Designing a minibinder against a thioredoxin-like fold protein

This site asks a binder to cover an exposed, partly hydrophobic helix while accommodating the charged and polar groups around it. The target is a thioredoxin-like fold domain-containing protein from Candidatus Hakubella thermalkaliphila. All structures and binding effects described here are computed, not measured.

Target sequence: MVVKVFWQERCPNCPQAKALGERLEEEGLQVEYWDVRMVSGLTEAILHDVMSTPSVVLVDENEQELAAWRSTTPSYHEVRKLLVD

Starting binder, 92 residues: DEASDAIEFLIERFGDFIEEVSPEFHKYFRRLRKRFREVREEIRKGKKITEEERKEVRSLFRSMLDLLGDDYPELEELVKNLERRFEERFAQ

Folding the sequences together gives this model.
């Protein structure tokens, strides 16, 4: 499973999403950070229908979307509930 | 600004690029995004992407690249990246 955090500079709510990502990494989860102002990050955002930052997308090992929080940051507990394997 | 920091930023950044190319490019880009959403929903329901859906998406990429020519290298890179990622995720 991978948690994808979509962010950009000058985004008032993005620090909260990045802090979530850091907490999840501390718990041993794989987290990716995608700057949507870069072509690579924008590519990833469009593939997941992310039109805004912050957004958080949880994918499985086949890159299939398990959950998405668009234009918002989920709580740590919301993400952990979906990681029950 | 808070209400627009997400959606309006993305539209502002890409609306300018897309409008500069042509209204046809904008139309194809909107159709591509809609088709990505539909394909993703079908796969979530356990369905496989159909050959017709695959051909339609590939046709959209070709149409968008044809409209860009040599004049928009950053946007061309974006479209090619999207095509590559689509083929990796949905066409294999």
């Amino acid at each position: 499973m991978v948690v994808k955090v979509f962010w950009q500079e000058r985004c008032p709510n993005c620090p909260q999403a990045k802090a979530l990502g850091e907490r999840l990494e501390e718990e041993g989860l794989q987290v990716e950070y995608w700057d949507v102002r870069m072509v690579s990050g924008l590519t990833e955002a469009i593939l997941h229908d992310v039109m805004s930052t912050p957004s958080v997308v949880l994918v499985d090992e086949n890159e299939q979307e398990l959950a998405a929080w668009r234009s918002t940051t989920p709580s740590y507990h919301e993400v952990r509930k979906l990681l029950v394997d | 600004d808070e209400a627009s920091d997400a959606i309006e930023f993305l539209i502002e950044r890409f609306g300018d690029f897309i409008e500069e190319v042509s209204p046809e490019f904008h139309k194809y880009f909107r159709r591509l995004r809609k088709r990505f959403r539909e394909v993703r929903e079908e796969i979530r329901k356990g369905k496989k992407i159909t050959e017709e859906e695959r051909k339609e998406v590939r046709s959209l990429f070709r149409s968008m690249l044809d409209l860009l020519g040599d004049d928009y290298p950053e946007l061309e890179e974006l479209v090619k990246n999207l095509e590559r990622r689509f083929e990796e995720r949905f066409a294999q």

The target helix presents Val39, Leu42, Thr43, Ile46 and Leu47, with acidic Glu44, Glu63 and Glu65 nearby. The starting binder meets it mainly with Leu78 and Leu82 of helix 4, Phe29 and Phe36 of helix 2, and Phe14 of helix 1. Each design mutates the running best, initially this sequence.

D5S/E74Q/L82F/R85G ranks far worse, with no reliable placement on the target. Binder positions 5 and 74 had little contact, but Leu82 covered the target's Thr43, Ile46 and Leu47, and Arg85 paired with its Glu44 and Glu63. Phenylalanine may crowd the helix, while glycine removes the charge and favors helix formation poorly.

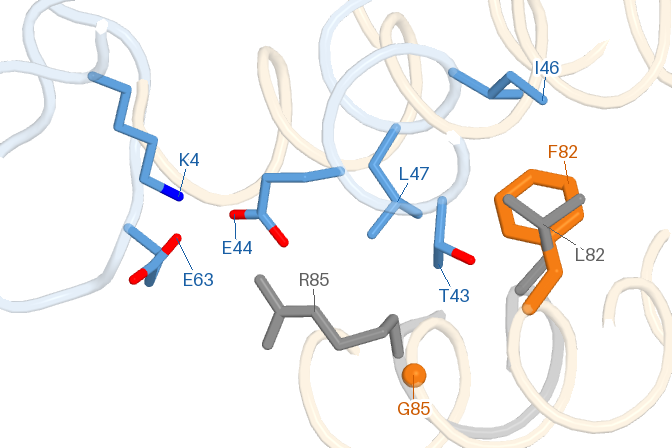
R85G and L82F, overlaid on the earlier pose near target Glu44, Ile46 and Leu47, with old side chains gray, new ones orange and target residues blue. In every panel, a dashed line is a polar contact in that particular model; the description keeps to bonds found in a majority of the models.

R33P/F36L/L82I ranks worse and leaves the pose uncertain. Proline may disrupt binder helix 2, while the other mutations reshape two side chains that lay against the target's Ile46 and Leu47.

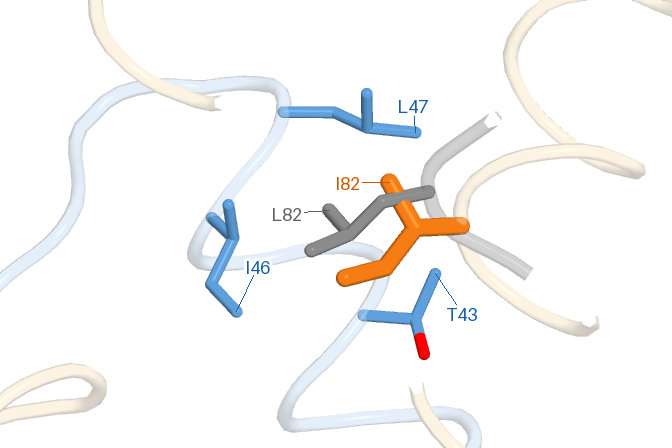
L82I beside target Thr43, Ile46 and Leu47.

I7M/R40Y/N81V/L82P is predicted to be deleterious, again without a dependable pose. Tyrosine cannot reproduce the salt bridge from binder Arg40 to target Glu65, and proline probably distorts helix 4 where it meets the target.

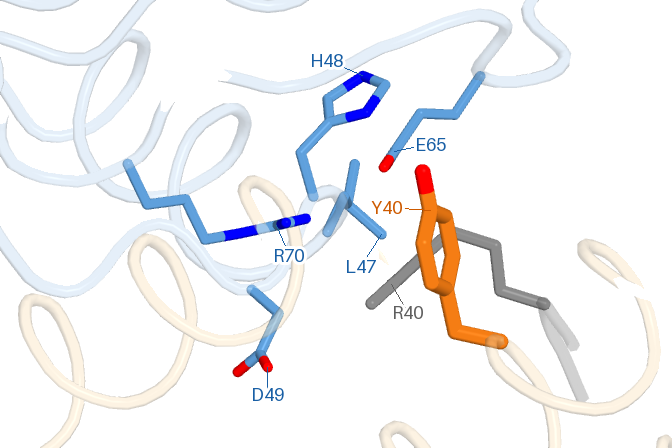
R40Y, overlaid on the earlier pose near target Leu47, His48 and Glu65.

R13L/F14V/R85K is predicted to be neutral and is not kept. Binder Leu13 loses arginine's hydrogen bond to the target's Arg37 backbone, while Val14 still touches target Leu42. Lys85 retains contact with target Leu47 but forms no salt bridge. Binder Arg89 now pairs with target Glu44, which may compensate.

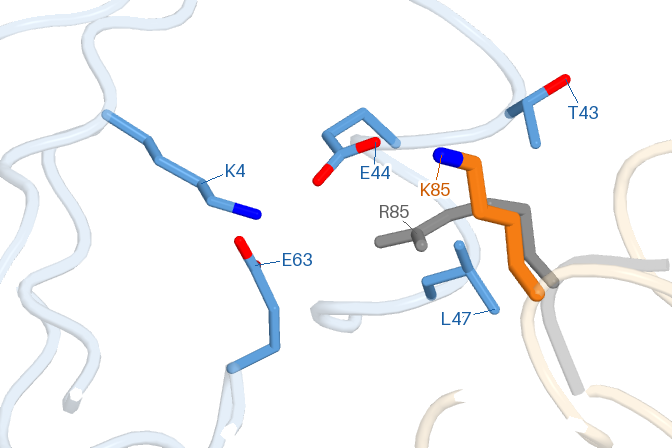
R85K near target Glu44, Leu47 and Glu63.

I43R/N81L ranks far better and becomes the running best. Binder Ile43 only grazed target Gln64, whereas arginine hydrogen-bonds to the backbone of target Asn62, a polar group suited to a long donor. Binder Leu81 keeps asparagine's contact with target Thr43 and offers a more hydrophobic surface. Binder Arg85 also gains hydrogen bonds to target Ser40, although a few contacts elsewhere lapse. Either mutation, or both, could account for the gain.

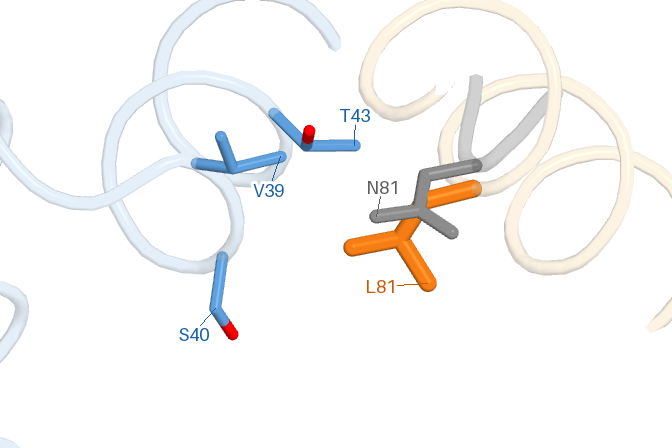
N81L beside target Val39, Ser40 and Thr43.

D5L/L10F/E74I/R85Y is computed to be strongly unfavorable, and no clear binding mode emerges. Tyrosine gives up binder Arg85's salt bridge to target Glu44 and probably its bonds to Ser40. Phenylalanine also adds bulk where binder Leu10 met target Leu42.

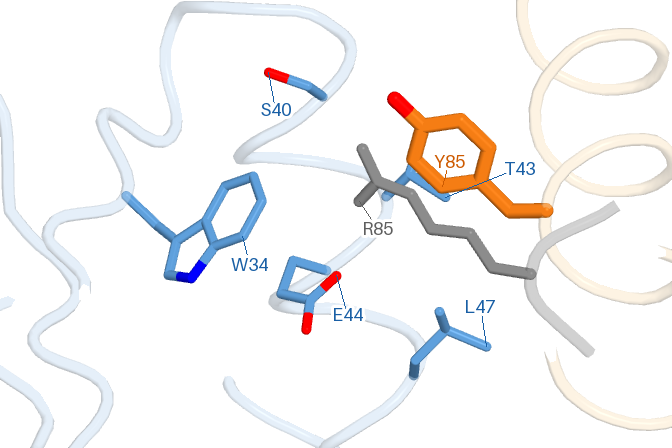
R85Y near target Trp34, Ser40 and Glu44.

E8Y/R40N/R43H/R85K ranks far worse, with the binder's placement unresolved. Lysine preserves the charge at position 85. The shorter, largely uncharged Asn40 and His43, however, may fail to reach the target's Glu65 and Asn62 as the binder's arginines did.

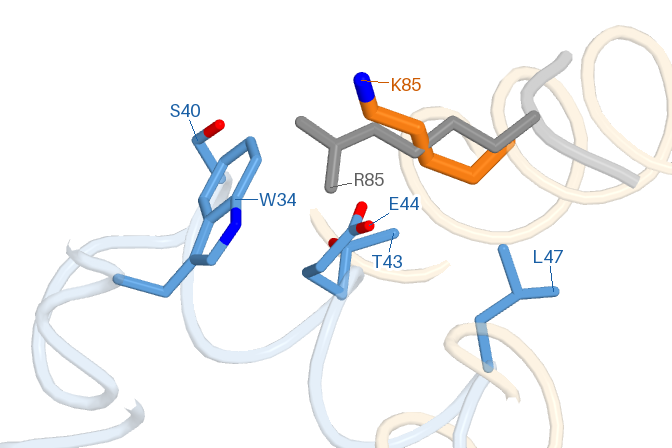
R85K, overlaid on the earlier pose near target Ser40, Thr43 and Glu44.

L82Q/R85E/F90R is predicted to be highly deleterious and yields no trustworthy complex. Polar side chains replace binder Leu82 and Phe90, both of which touched target Leu47. Binder Glu85 would also face target Glu44, turning attraction into likely repulsion.

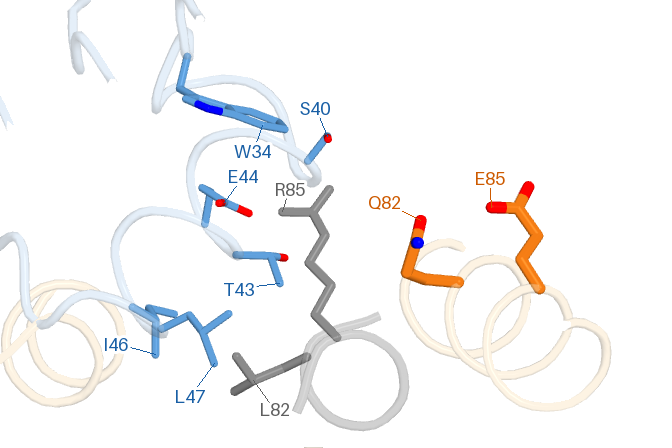
L82Q and R85E, overlaid on the earlier pose near target Glu44, Ile46 and Leu47.

A3L/I11L/R33I/F36Y ranks much worse, without a settled pose. Isoleucine removes the salt bridge from binder Arg33 to target Asp49, and Tyr36 brings a hydroxyl toward hydrophobic target Leu47. Binder positions 3 and 11 had little or no contact, and the cause remains unclear.

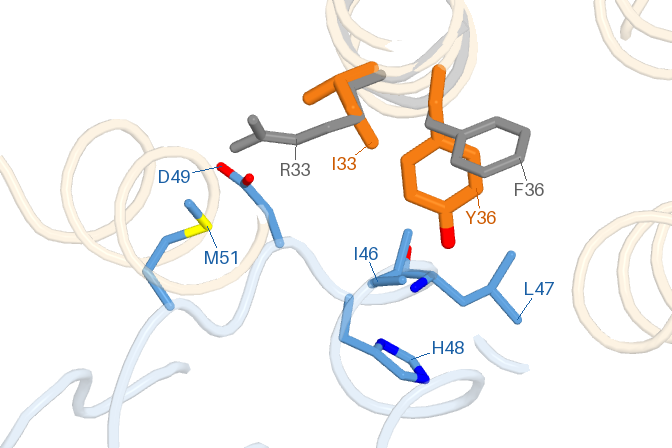
F36Y and R33I, overlaid on the earlier pose near target Leu47, Asp49 and Met51.

R33M/L82Q is also computed to be very unfavorable, with an uncertain pose. Methionine cannot pair with target Asp49, and glutamine places an amide against target Ile46 and Leu47. Burying that amide is a plausible cost, and L82Q has now appeared in two sharply lower-ranked designs.

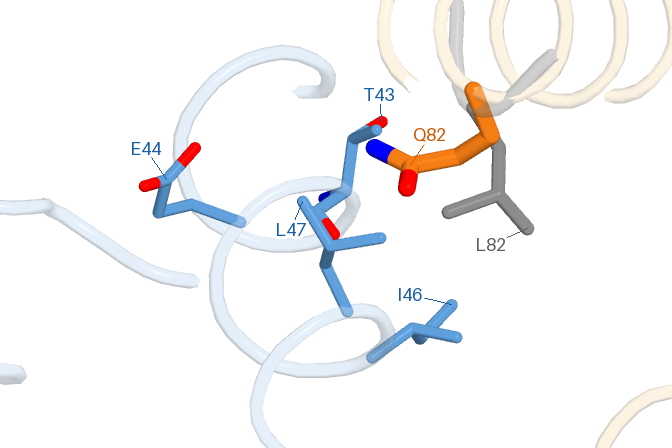
L82Q, overlaid on the earlier pose near target Thr43, Ile46 and Leu47.

I18W/F36L/R85K is predicted to be beneficial and becomes the running best. Binder Lys85 keeps arginine's links to target Glu44 and the Ser40 backbone. It gives up target Trp34 and the Ser40 side chain, but hydrogen-bonds to Thr43 and lies against Leu47. Binder Leu36 loses its hold on target Leu47, and position 18 has no lasting contact before or after. Lysine appears to fit well here, though its mixed earlier results suggest that context matters.

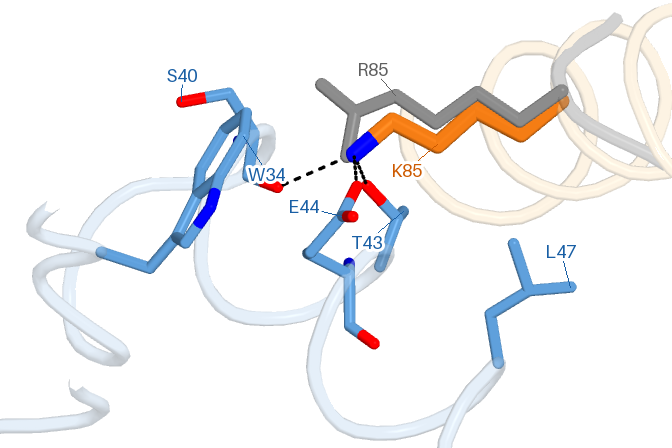
R85K among target Ser40, Thr43, Glu44 and Leu47.

R13L/L82V ranks far worse. Binder Leu13 still touches target Leu42 but loses the hydrogen bond to the Arg37 backbone. Binder Val82 reaches target Thr43 and Ile46 but no longer Leu47. Nearby, binder Leu81 loses target Val39 and Ser40, and Lys85 loses its bond to the Ser40 backbone. Since R13L appeared in a neutral design, the shorter valine is the likelier cause.

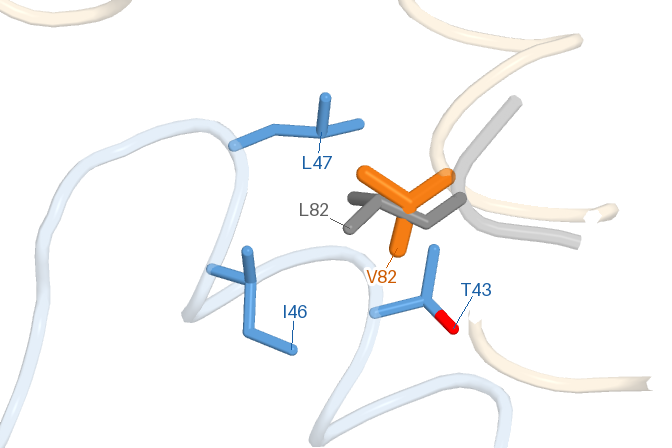
L82V beside target Thr43, Ile46 and Leu47.

R33K/L78Q/L81N is predicted to be strongly deleterious, and the binder finds no convincing position. Lysine conserves charge, but amides replace binder Leu78, which covered target Leu42, and Leu81, which covered target Val39, Ser40 and Thr43. The loss of hydrophobic surface probably matters most.

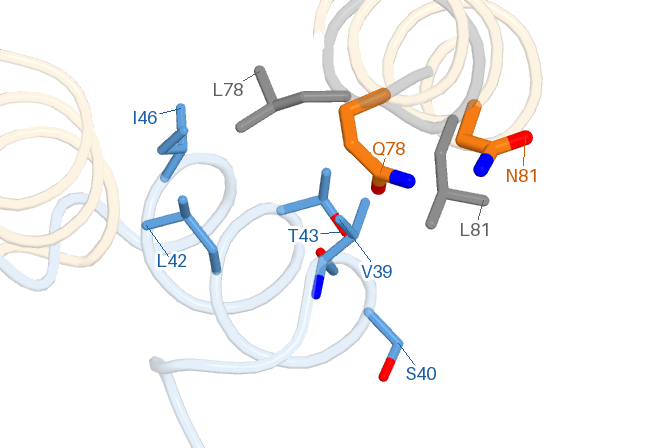
L78Q and L81N, overlaid on the earlier pose near target Val39, Leu42 and Thr43.

A6T/F29I/R43S/K85N ranks far worse, also lacking a reliable pose. Binder Ser43 is probably too short to reach target Asn62, and Asn85 cannot form a salt bridge with target Glu44. The other mutations alter side chains that touched target Met51 and Ile46.

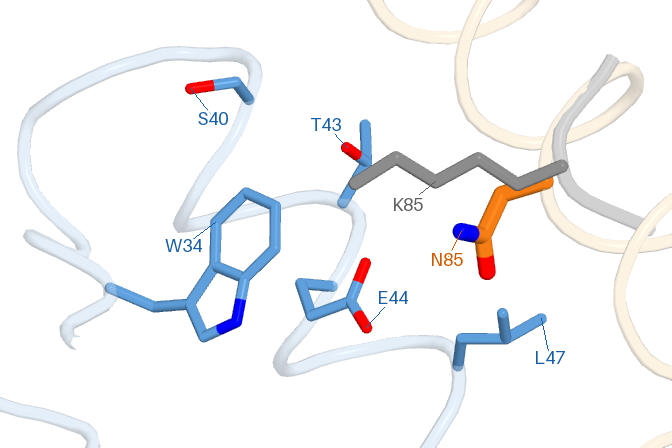
K85N, overlaid on the earlier pose near target Ser40, Thr43 and Glu44.

A6M/R43Q/L78F/R89W is computed to be very unfavorable, leaving the binding mode in doubt. Larger side chains at binder positions 6 and 78 may crowd target Met51 and Leu42. Glutamine shortens the donor that reached target Asn62, and tryptophan removes binder Arg89's salt bridges to target Glu44 and Glu63.

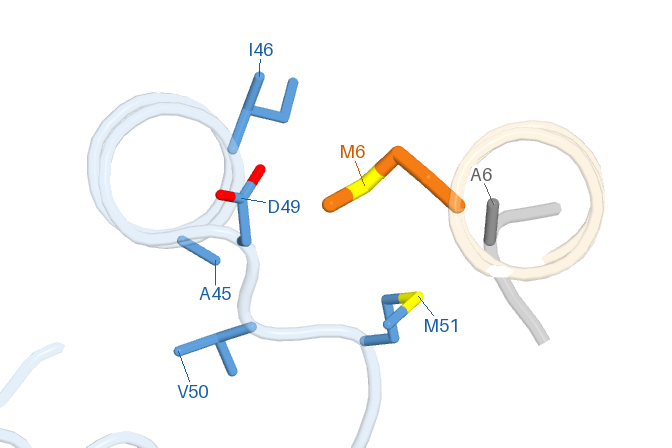
A6M near target Ile46, Val50 and Met51.

R13L/F17Q/R33L/R44V ranks better and becomes the running best. Binder Leu13 trades a backbone hydrogen bond and contact with target Leu42 for packing against target Arg37, Met38 and Val39. Leu33 leaves target Asp49 and Met51 for Ile46, which binder Phe29 no longer touches. Binder Val44 rests on target Glu65, while position 17 stays out of contact. Added nonpolar packing may explain the gain, but no mutation is isolated, and similar side chains at position 33 appeared in lower-ranked designs.

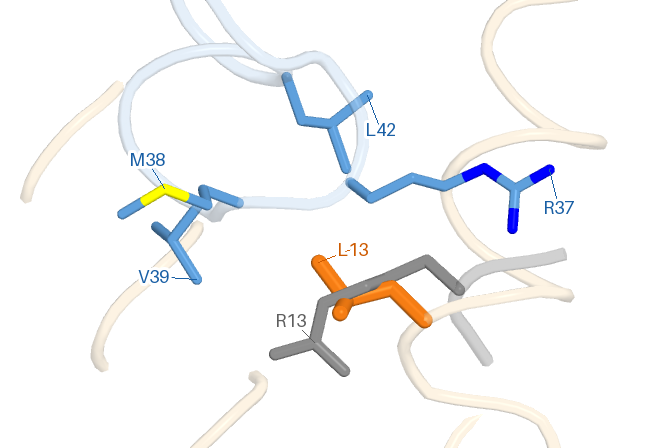
R13L beside target Arg37, Met38, Val39 and Leu42.

This design is the overall best. It carries R13L/F17Q/I18W/R33L/F36L/I43R/R44V/N81L/R85K, ranks far better than the start and has a confidently predicted interface.

Final binder: DEASDAIEFLIELFGDQWEEVSPEFHKYFRRLLKRLREVREERVKGKKITEEERKEVRSLFRSMLDLLGDDYPELEELVKLLERKFEERFAQ

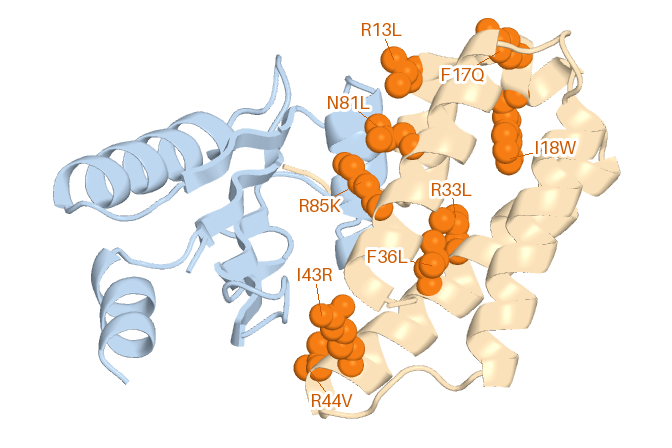
The final complex, with the target pale blue, the binder pale orange and side chains that differ from the start as orange spheres.

The predictions favor leucines at binder positions 78, 81 and 82, covering the target helix from Val39 to Leu47. Every design that replaces Leu82 ranks worse, although none changes it alone. In the final model, binder Phe9, Leu13, Leu33 and Leu36 extend this nonpolar cover along the helix and its neighboring loops.

Around that core, the predictions favor long, positive side chains: lysine or arginine at binder position 85 for target Ser40 and Glu44, Arg89 for target Glu44 and Glu63, Arg40 for target Glu65, and Arg43 for the target's Asn62 backbone. Arginine is dispensable at binder positions 13 and 33, at least in the final combination. The changes to avoid, judging from these grouped mutations, are prolines in the contacting helices, polar or aromatic replacements for the central leucines, and loss or reversal of the positive charge facing the target's glutamates.